Engineer: One lysine in a loop of this site meets both antibody chains, with a leucine and a tyrosine against it and an aspartate pairing with its charge. It belongs to our target, a bacterial HMA domain-containing protein.

The target sequence is: MKTNDKTLKFKTNINCSGCVEKVTPFLNDANGICHWDVDTANKDKILSVHSEGITEEEVIQKVQDAGFKIELLTQ

The starting antibody Fv is: VH: QVQLVQSGAEVKKPGSSVKVSCKASGYNVTRLYISWVRQAPGQGLEWIGGISTRYGIANYNAKFQGRVTITVDKSTTTAYMELSSLRSEDTAVYFCARLMLAYTPEDEDVWGQGTTVTVSS VL: DIQMTQSPSSLSASVGDRVTITCKASQSIDDDLAWYQQKPGKAPKFLIYAISNLESGVPDRFSGSGSGTDFTLTISSLQPEDFATYFCQQGYGGTYTFGQGTKLEIK

In silico complex, binder last:
């Protein structure tokens, strides 16, 4: 089946390497992520997710499960 | 709609522990992040920590780390906050809450009714 | 840990007044600053997120401003229902700290 891969971007409060460590198991448990990263130096602490099927809503839930704030950046 | 119902008031002696429960009911309660917040008489709000009901993994305010344990019973969707080595300054109303974890939230905060914990000799 | 210090701790004002409440963080928290309103015997109510964005249903007489470490909540024309205690809250790095509160009383 074809997939419509895309990069999803989110504003977060994941502001440091320790915060990245806390969110990592939640995102690595997710299906449909090719890769992800957090630009903690960016003012908005941008989470970028290269999706192989994960939805925006699922990413949001995973981050909130780790106790962090998140908002979809629509482009 | 989510509702959070807490256990009743507690009177405790210094040095003991208290365990407050917070039962979640309503829509989609297995996918909540529940925070614990306290408010001493005439004082402000203080975040203690929170827990994912789905994963059971807790985060803590460093001020309380070492004295607080936050857990969840996934079968009943009930969160617990246990504070040990109680002191008089731990006297407060303890709230559980689903706080906003979104920058543009669609839902309002949901707060439990509060549990008064009094620590006195 | 990040401390949030509000001033004043209490404030007396009349209906129709413009009031200003300030909040200072012990370090930069970027834009991760919220404001809550709490009336006696009730749980806090969310008003403002990300410094200046009003929660749905909050009157536009409420506004927030600031950056970095210094933040302000303003009520442009005070109404009877606005007499309450106001808290700022930071969420920088997934830990959450509230200010000690500002009690706004009727003069």
């Amino acid at each position: 089946m074809k997939t419509n891969d895309k990069t999803l971007k989110f504003k977060t409060n994941i502001n440091c390497s320790g915060c990245v460590e806390k969110v990592t198991p939640f995102l690595n448990d997710a299906n449909g992520i090719c890769h992800w990263d957090v630009d903690t130096a960016n003012k908005d602490k941008i989470l970028s997710v290269h999706s192989e099927g994960i939805t925006e809503e699922e990413v949001i839930q995973k981050v909130q499960d780790a106790g962090f704030k998140i908002e979809l950046l629509t482009q | 709609q989510v509702q959070l119902v807490q256990s009743g008031a507690e009177v405790k002696k210094p040095g003991s522990s208290v365990k407050v429960s917070c039962k979640a009911s309503g829509y989609n309660v297995t996918r909540l992040y529940i925070s614990w917040v306290r408010q001493a008489p005439g004082q402000g709000l203080e975040w203690i920590g929170g827990i994912s009901t789905r994963y059971g993994i807790a985060n803590y305010n460093a001020k309380f780390q070492g004295r607080v344990t936050i857990t969840v019973d996934k079968s009943t969707t009930t969160a617990y906050m246990e504070l040990s080595s109680l002191r008089s300054e731990d006297t407060a109303v303890y709230f559980c809450a689903r706080l906003m974890l979104a920058y543009t939230p669609e839902d309002e905060d949901v707060w439990g009714q509060g549990t008064t914990v009094t620590v006195s000799s | 840990d990040i401390q949030m210090t509000q001033s004043p701790s209490s404030l007396s004002a009349s209906v129709g007044d413009r009031v200003t409440i300030t909040c200072k963080a012990s370090q930069s928290i970027d834009d991760d600053l919220a404001w809550y309103q709490q009336k006696p015997g009730k749980a806090p109510k969310f008003l403002i997120y990300a410094i200046s964005n009003l929660e749905s249903g909050v009157p536009d007489r409420f506004s927030g401003s600031g950056s970095g470490t210094d933040f302000t909540l303003t009520i442009s024309s005070l109404q009877p229902e606005d007499f309450a205690t106001y808290f700022c809250q930071q969420g920088y790095g997934g830990t959450y700290t509230f200010g000690q509160g500002t009690k706004l009383e009727i003069k």

How does the antibody sit on it?

Analyst: Every structure and outcome here is a computed prediction, with no laboratory measurement behind it. Numbering runs sequentially along each chain, not by an antibody scheme. Binder residues are marked heavy or light, and the rest are the target's.

That lysine is K69. The third heavy loop lies along K69, I70 and E71, the second covers the helical residues F26 and D65, and light-chain aspartates face K11, K45 and K69. Each variant is compared with the template, meaning the best design so far.

Engineer: How would you characterise the impact of heavy I57N on the bound state?

Analyst: It is predicted to be destabilised. Heavy I57 rests against the ring of F26, and with asparagine there is no reliable pose. A polar amide is probably a poor substitute for hydrocarbon beside that ring.

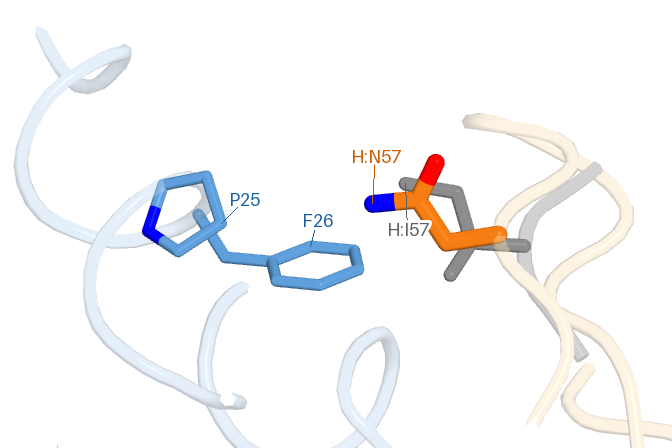
Heavy I57N beside P25 and F26, with the old side chain gray, the new one orange and target residues blue. Dashes in these pictures mark polar contacts in a single prediction; a bond that most other predictions lack is treated as absent in the text.

Engineer: Is the variant with heavy R31L and heavy Y103E a weaker or stronger partner?

Analyst: Weaker, the prediction suggests. Heavy R31 touches Q61 and hydrogen-bonds to it through its own backbone. Heavy Y103 lies among K11, T12, K69, I70 and E71, bonding to the backbone of T12 and N13. The variant cannot be placed with confidence. Losing that ring is a plausible cause, but the edits are not separated.

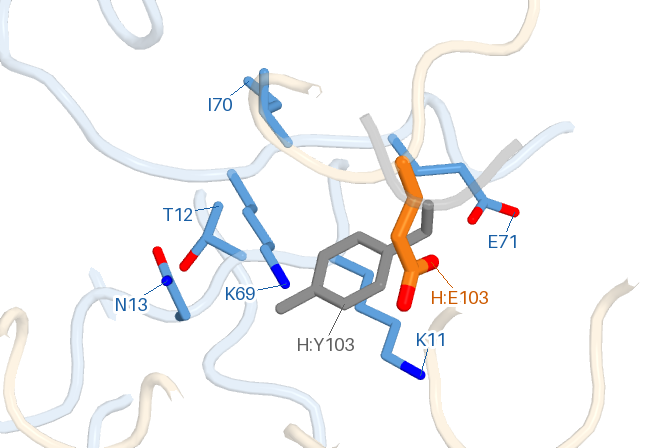
Heavy Y103E among K11, T12, K69 and E71, overlaid on the template's pose.

Engineer: How does light D31N with light D32S fare against the template?

Analyst: It is expected to fare worse. In the first light loop, light D31 forms a salt bridge with K11, while light D32 pairs with K69 and hydrogen-bonds to N13. The new contacts are uncertain, but neutral side chains cannot offer those lysines an opposite charge. That may outweigh any relief of repulsion between light D31 and the target's D44.

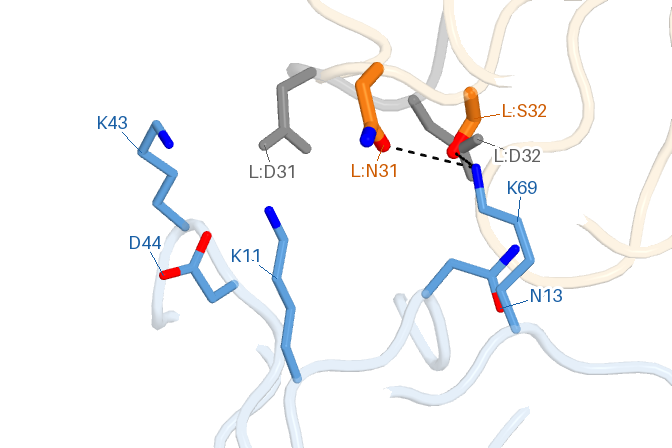
Light D31N and D32S near the target's K11, N13, D44 and K69.

Engineer: Would you rate heavy N59Y as positive, negative or null for affinity?

Analyst: Most likely negative, as modelled. Heavy N59, in the second heavy loop, hydrogen-bonds to the backbone of A66. No dependable pose emerges with tyrosine, which presumably cannot reproduce the short amide's geometry.

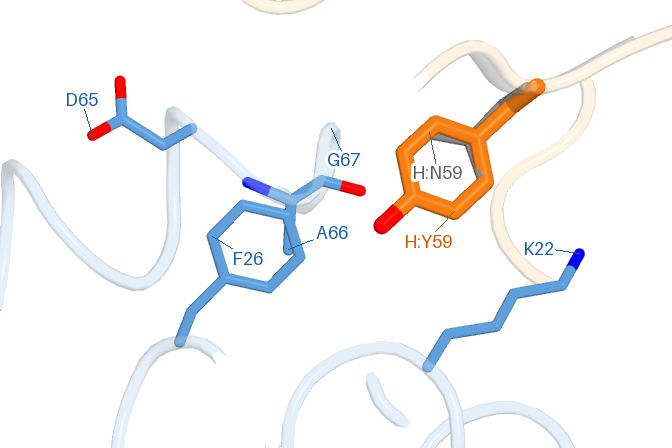
Heavy N59Y near K22, F26 and A66, overlaid on the template's pose.

Engineer: What do heavy S52D and heavy I57T do to the bound state?

Analyst: They destabilise it in the prediction. Heavy S52 sits against D65 and heavy I57 against F26, and neither replacement has a trustworthy position. Aspartate could repel D65, and threonine offers F26 less nonpolar surface, so either could be responsible.

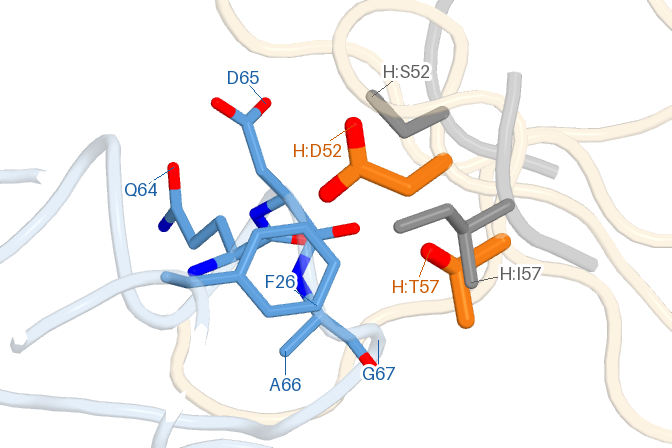
Heavy S52D and I57T near the target's F26 and D65, overlaid on the template's pose.

Engineer: Does light D32S alone make a weaker or stronger partner?

Analyst: Weaker, it appears from the modelling. The aspartate's links to K69 and N13 give way to an unresolved pose. Because light D31 is retained, this isolates light position 32 and suggests that a carboxylate beside K69 matters in itself.

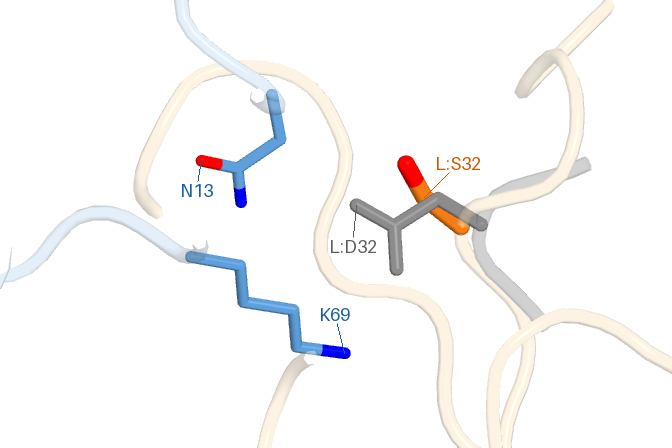
Light D32S beside N13 and K69, overlaid on the template's pose.

Engineer: How does heavy L99P fare?

Analyst: About equally, by prediction, so the template stays. Neither residue at this third-loop position holds a steady target contact. Elsewhere, heavy S52 gains contact with F26, while hydrogen bonds from heavy N59 to A66 and light G93 to N13 disappear. Those bonds may therefore not be indispensable.

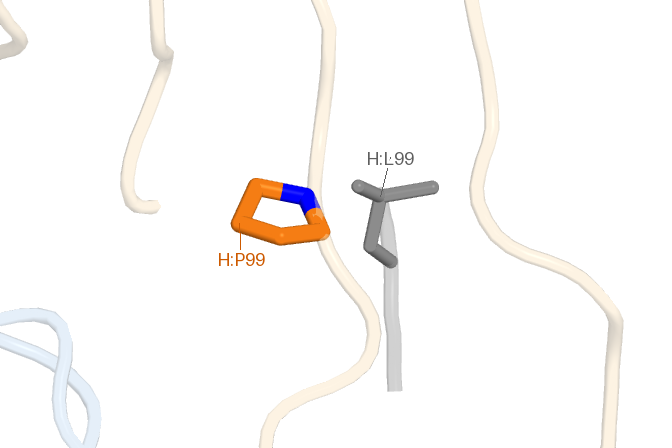
Heavy L99P, with no target residue near enough to draw.

Engineer: Is heavy Y33E positive, negative or null for affinity?

Analyst: Negative is the expectation. Heavy Y33, in the first heavy loop, lies against G67, where the absence of a side chain lets a ring approach the backbone. Glutamate yields no convincing pose, perhaps because it replaces that flat cover with a charge that prefers water.

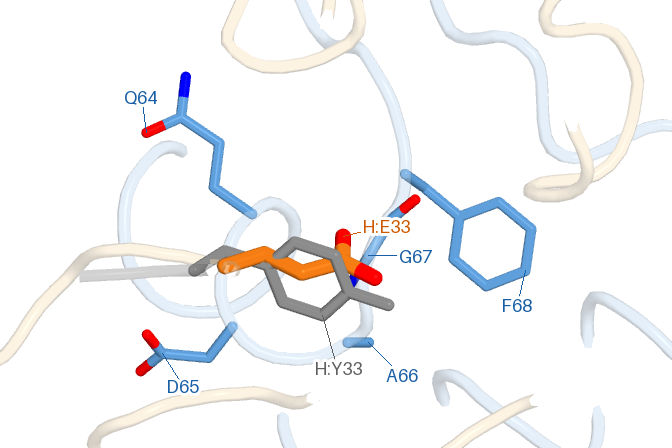
Heavy Y33E near D65, A66 and G67, overlaid on the template's pose.

Engineer: How does the bound state respond to light D31T with light G93A?

Analyst: It is computed to be less stable. Light D31 pairs with K11, and light G93 bonds backbone to backbone with N13. The variant's arrangement is unclear. Threonine removes the charge, and alanine may crowd or reshape the third light loop, but their shares are unknown.

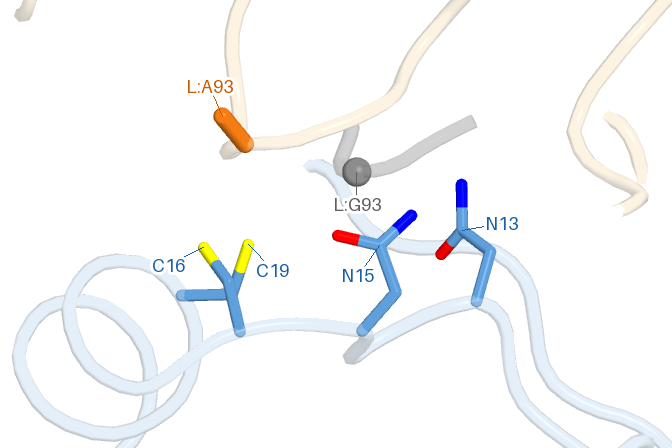
Light G93A near N13, N15, C16 and C19.

Engineer: Do heavy T104S and heavy D109Y give a weaker or stronger partner?

Analyst: A weaker one is predicted. Both sit in the third heavy loop, where heavy T104 only grazes E71 and heavy D109 has no lasting target contact. The variant has no reliable pose, and the contacts do not explain why.

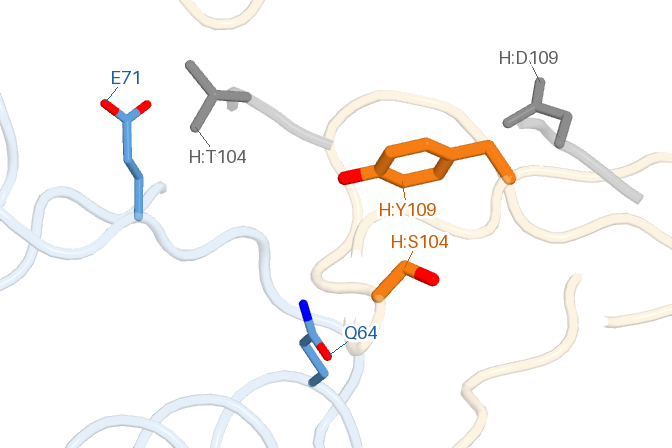
Heavy T104S and D109Y with the target's Q64 and E71, overlaid on the template's pose.

Engineer: How does light Y92D with light G94K compare with the template?

Analyst: It fares worse in the modelling. Light Y92 leans on N15, and light G94 brushes N13, G67 and F68. Their replacements cannot be confidently located. Losing the ring might hurt, as might putting a long, charged chain where glycine allows a tight turn.

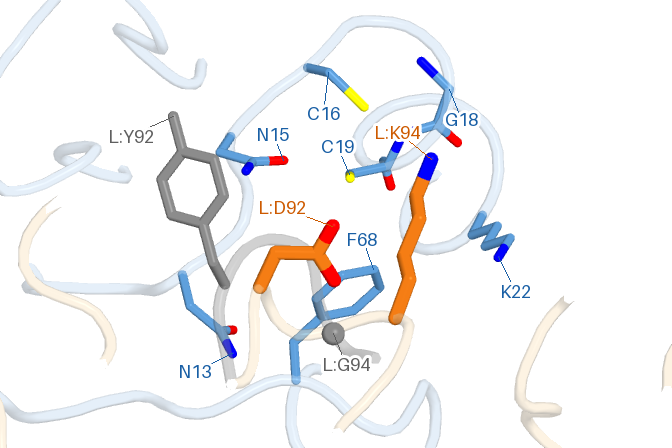
Light Y92D and G94K near the target's N13, N15 and F68, overlaid on the template's pose.

Engineer: How would you rate heavy M100R for affinity?

Analyst: Most likely positive, as computed, and this variant becomes the template. Methionine and arginine alike only skim K69 from the third heavy loop, and light Y96 loses its hydrogen bond to the G67 backbone. The contacts leave this gain unexplained.

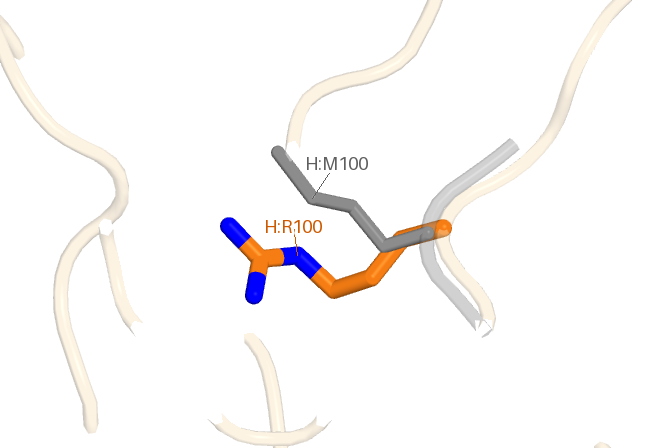
Heavy M100R, with no target residue near enough to draw.

Engineer: What is the impact of heavy N59Y with light D31E on the bound state?

Analyst: The prediction is destabilisation. This time heavy Y59 has a defined position, touching K22, F26 and A66 and bonding to the backbone of K22 instead of A66. Light E31 keeps the K11 salt bridge, and heavy Y33 gains contact with A66. Added contacts evidently need not help. The tyrosine is suspect because it also loses alone, though the longer acid may contribute.

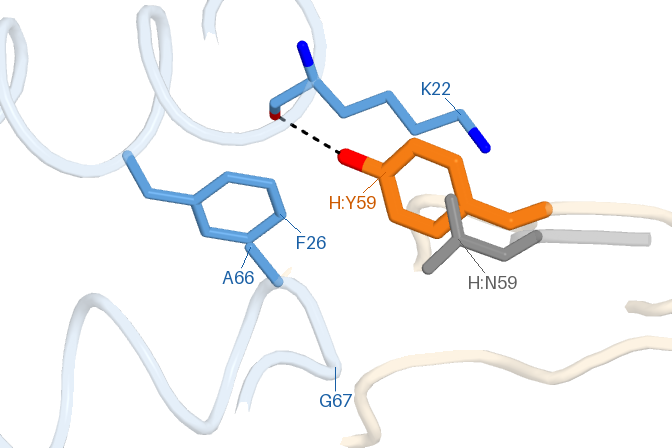
Heavy N59Y beside K22, F26, A66 and G67.

Engineer: Is the variant with heavy R31K and light Y92V a weaker or stronger partner?

Analyst: Stronger, the prediction indicates, and both edits join the template. Just before this change, heavy R31 touches Q61 and forms a salt bridge with E58. Lysine gives up that bridge, stays against Q61 and bonds to it through its backbone. Light V92 keeps the N15 contact, so a ring seems unnecessary there. Heavy Y103 also regains its starting hydrogen bond to the T12 backbone. Neither edit can be credited alone.

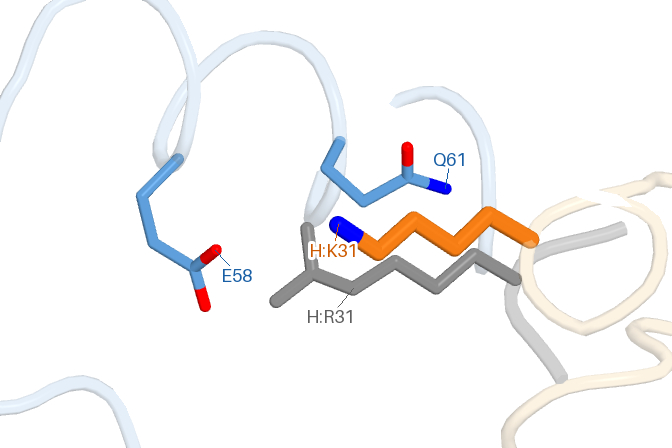
Heavy R31K beside E58 and Q61.

Engineer: How does heavy Y55L with heavy Y103K fare?

Analyst: Far worse, according to the prediction. Heavy Y55 covers F26 and D65 and hydrogen-bonds to K62, while heavy Y103 spans the segments around T12 and I70. No credible pose remains. Leucine lacks the hydroxyl, and lysine brings positive charge towards K11 and K69. Variants with either charge at heavy 103 lose, which hints that the ring matters, though each carries another edit.

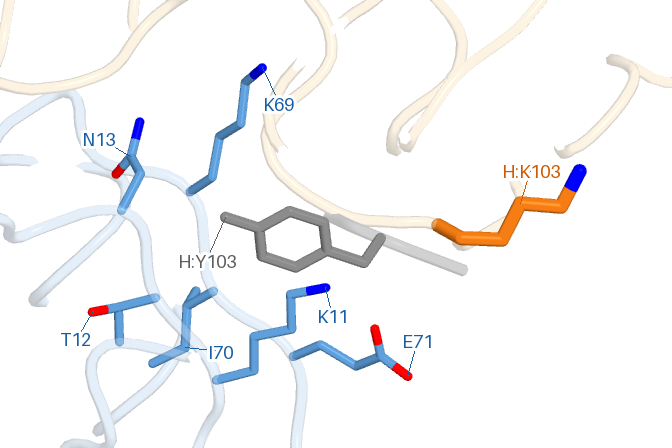
Heavy Y103K among K11, T12, K69 and E71, overlaid on the template's pose.

Engineer: Is heavy R54K with heavy L101S positive, negative or null for affinity?

Analyst: Strongly negative, as modelled. In the template, heavy R54 forms a salt bridge with D65. Lysine loses it while staying near the like charge of K62. Heavy S101 keeps the leucine's backbone bond to I70 and contact with Q64, even adding a hydrogen bond to Q64, but no longer reaches K69. Heavy Y103 also lets go of T12. The new bond apparently cannot repay these combined losses.

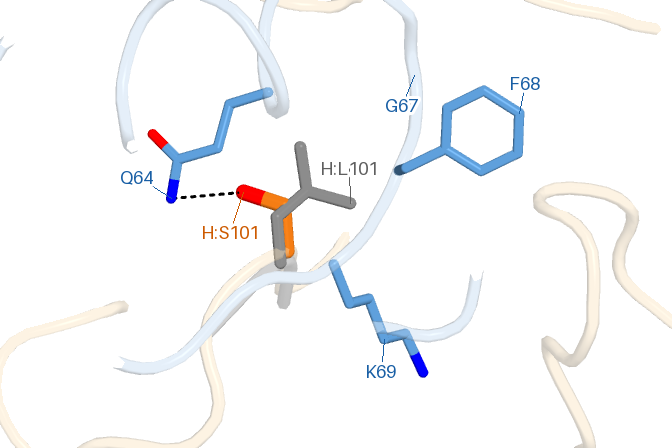
Heavy L101S near Q64, G67, F68 and K69.

Engineer: How do heavy A102S and light G91D affect the bound state?

Analyst: They are predicted to stabilise it, and both enter the template. Light D91 retains the glycine's backbone hydrogen bond to N13, and now rests against K69 and forms a salt bridge with it. Heavy S102, like the alanine, only grazes Q64 and I70, and it also brushes K69. Light D30 gains contact with K43. Another carboxylate at K69 is the likeliest explanation, although the serine may contribute.

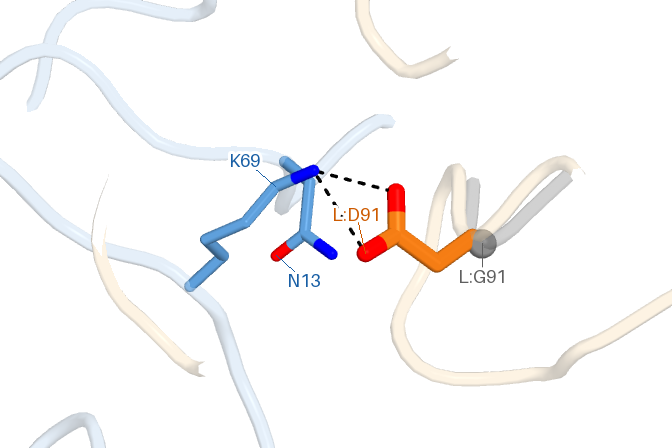
Light G91D beside N13 and K69.

Engineer: Which design ranks best overall?

Analyst: The one carrying heavy R31K, M100R and A102S with light G91D and Y92V. It is predicted to be far better than the start, with moderate confidence in its interface.

Its sequence is: VH: QVQLVQSGAEVKKPGSSVKVSCKASGYNVTKLYISWVRQAPGQGLEWIGGISTRYGIANYNAKFQGRVTITVDKSTTTAYMELSSLRSEDTAVYFCARLRLSYTPEDEDVWGQGTTVTVSS VL: DIQMTQSPSSLSASVGDRVTITCKASQSIDDDLAWYQQKPGKAPKFLIYAISNLESGVPDRFSGSGSGTDFTLTISSLQPEDFATYFCQQDVGGTYTFGQGTKLEIK

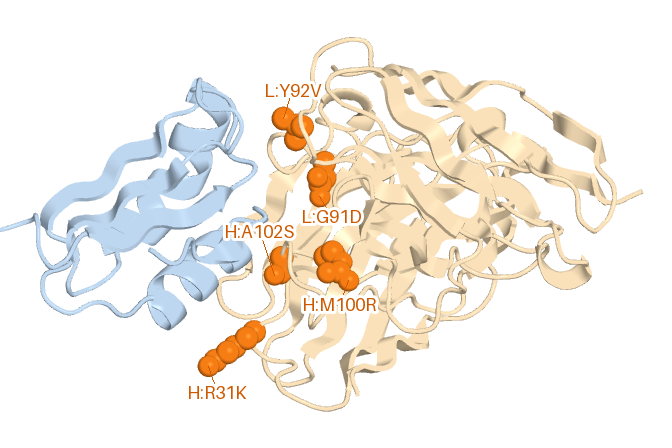
The whole final complex, with the target pale blue, the binder pale orange and side chains that differ from the start as orange spheres.

Engineer: What does this target want from a binder?

Analyst: The predictions favor acids facing its lysines: light D32 and light D91 at K69, light D31 at K11, and light D30 at K45. Only light D32 has support from a single edit. They also favor aromatic and nonpolar cover, with heavy Y33 over G67, heavy Y55 and heavy I57 on F26, heavy L101 against Q64, and heavy Y103 between T12 and I70. Heavy R54 supplies a partner for D65, and heavy N59 a short amide for the A66 backbone. Valine suffices at light 92, lysine suits heavy 31, and arginine is preferred at heavy 100 for no evident contact reason.

They disfavor neutralising light D32, making heavy I57 polar, and putting glutamate at heavy 33 or tyrosine at heavy 59. More tentatively, since the evidence comes from paired edits, they argue against a charge at heavy 103, an acid at heavy 52, and larger residues in place of light G93 and light G94.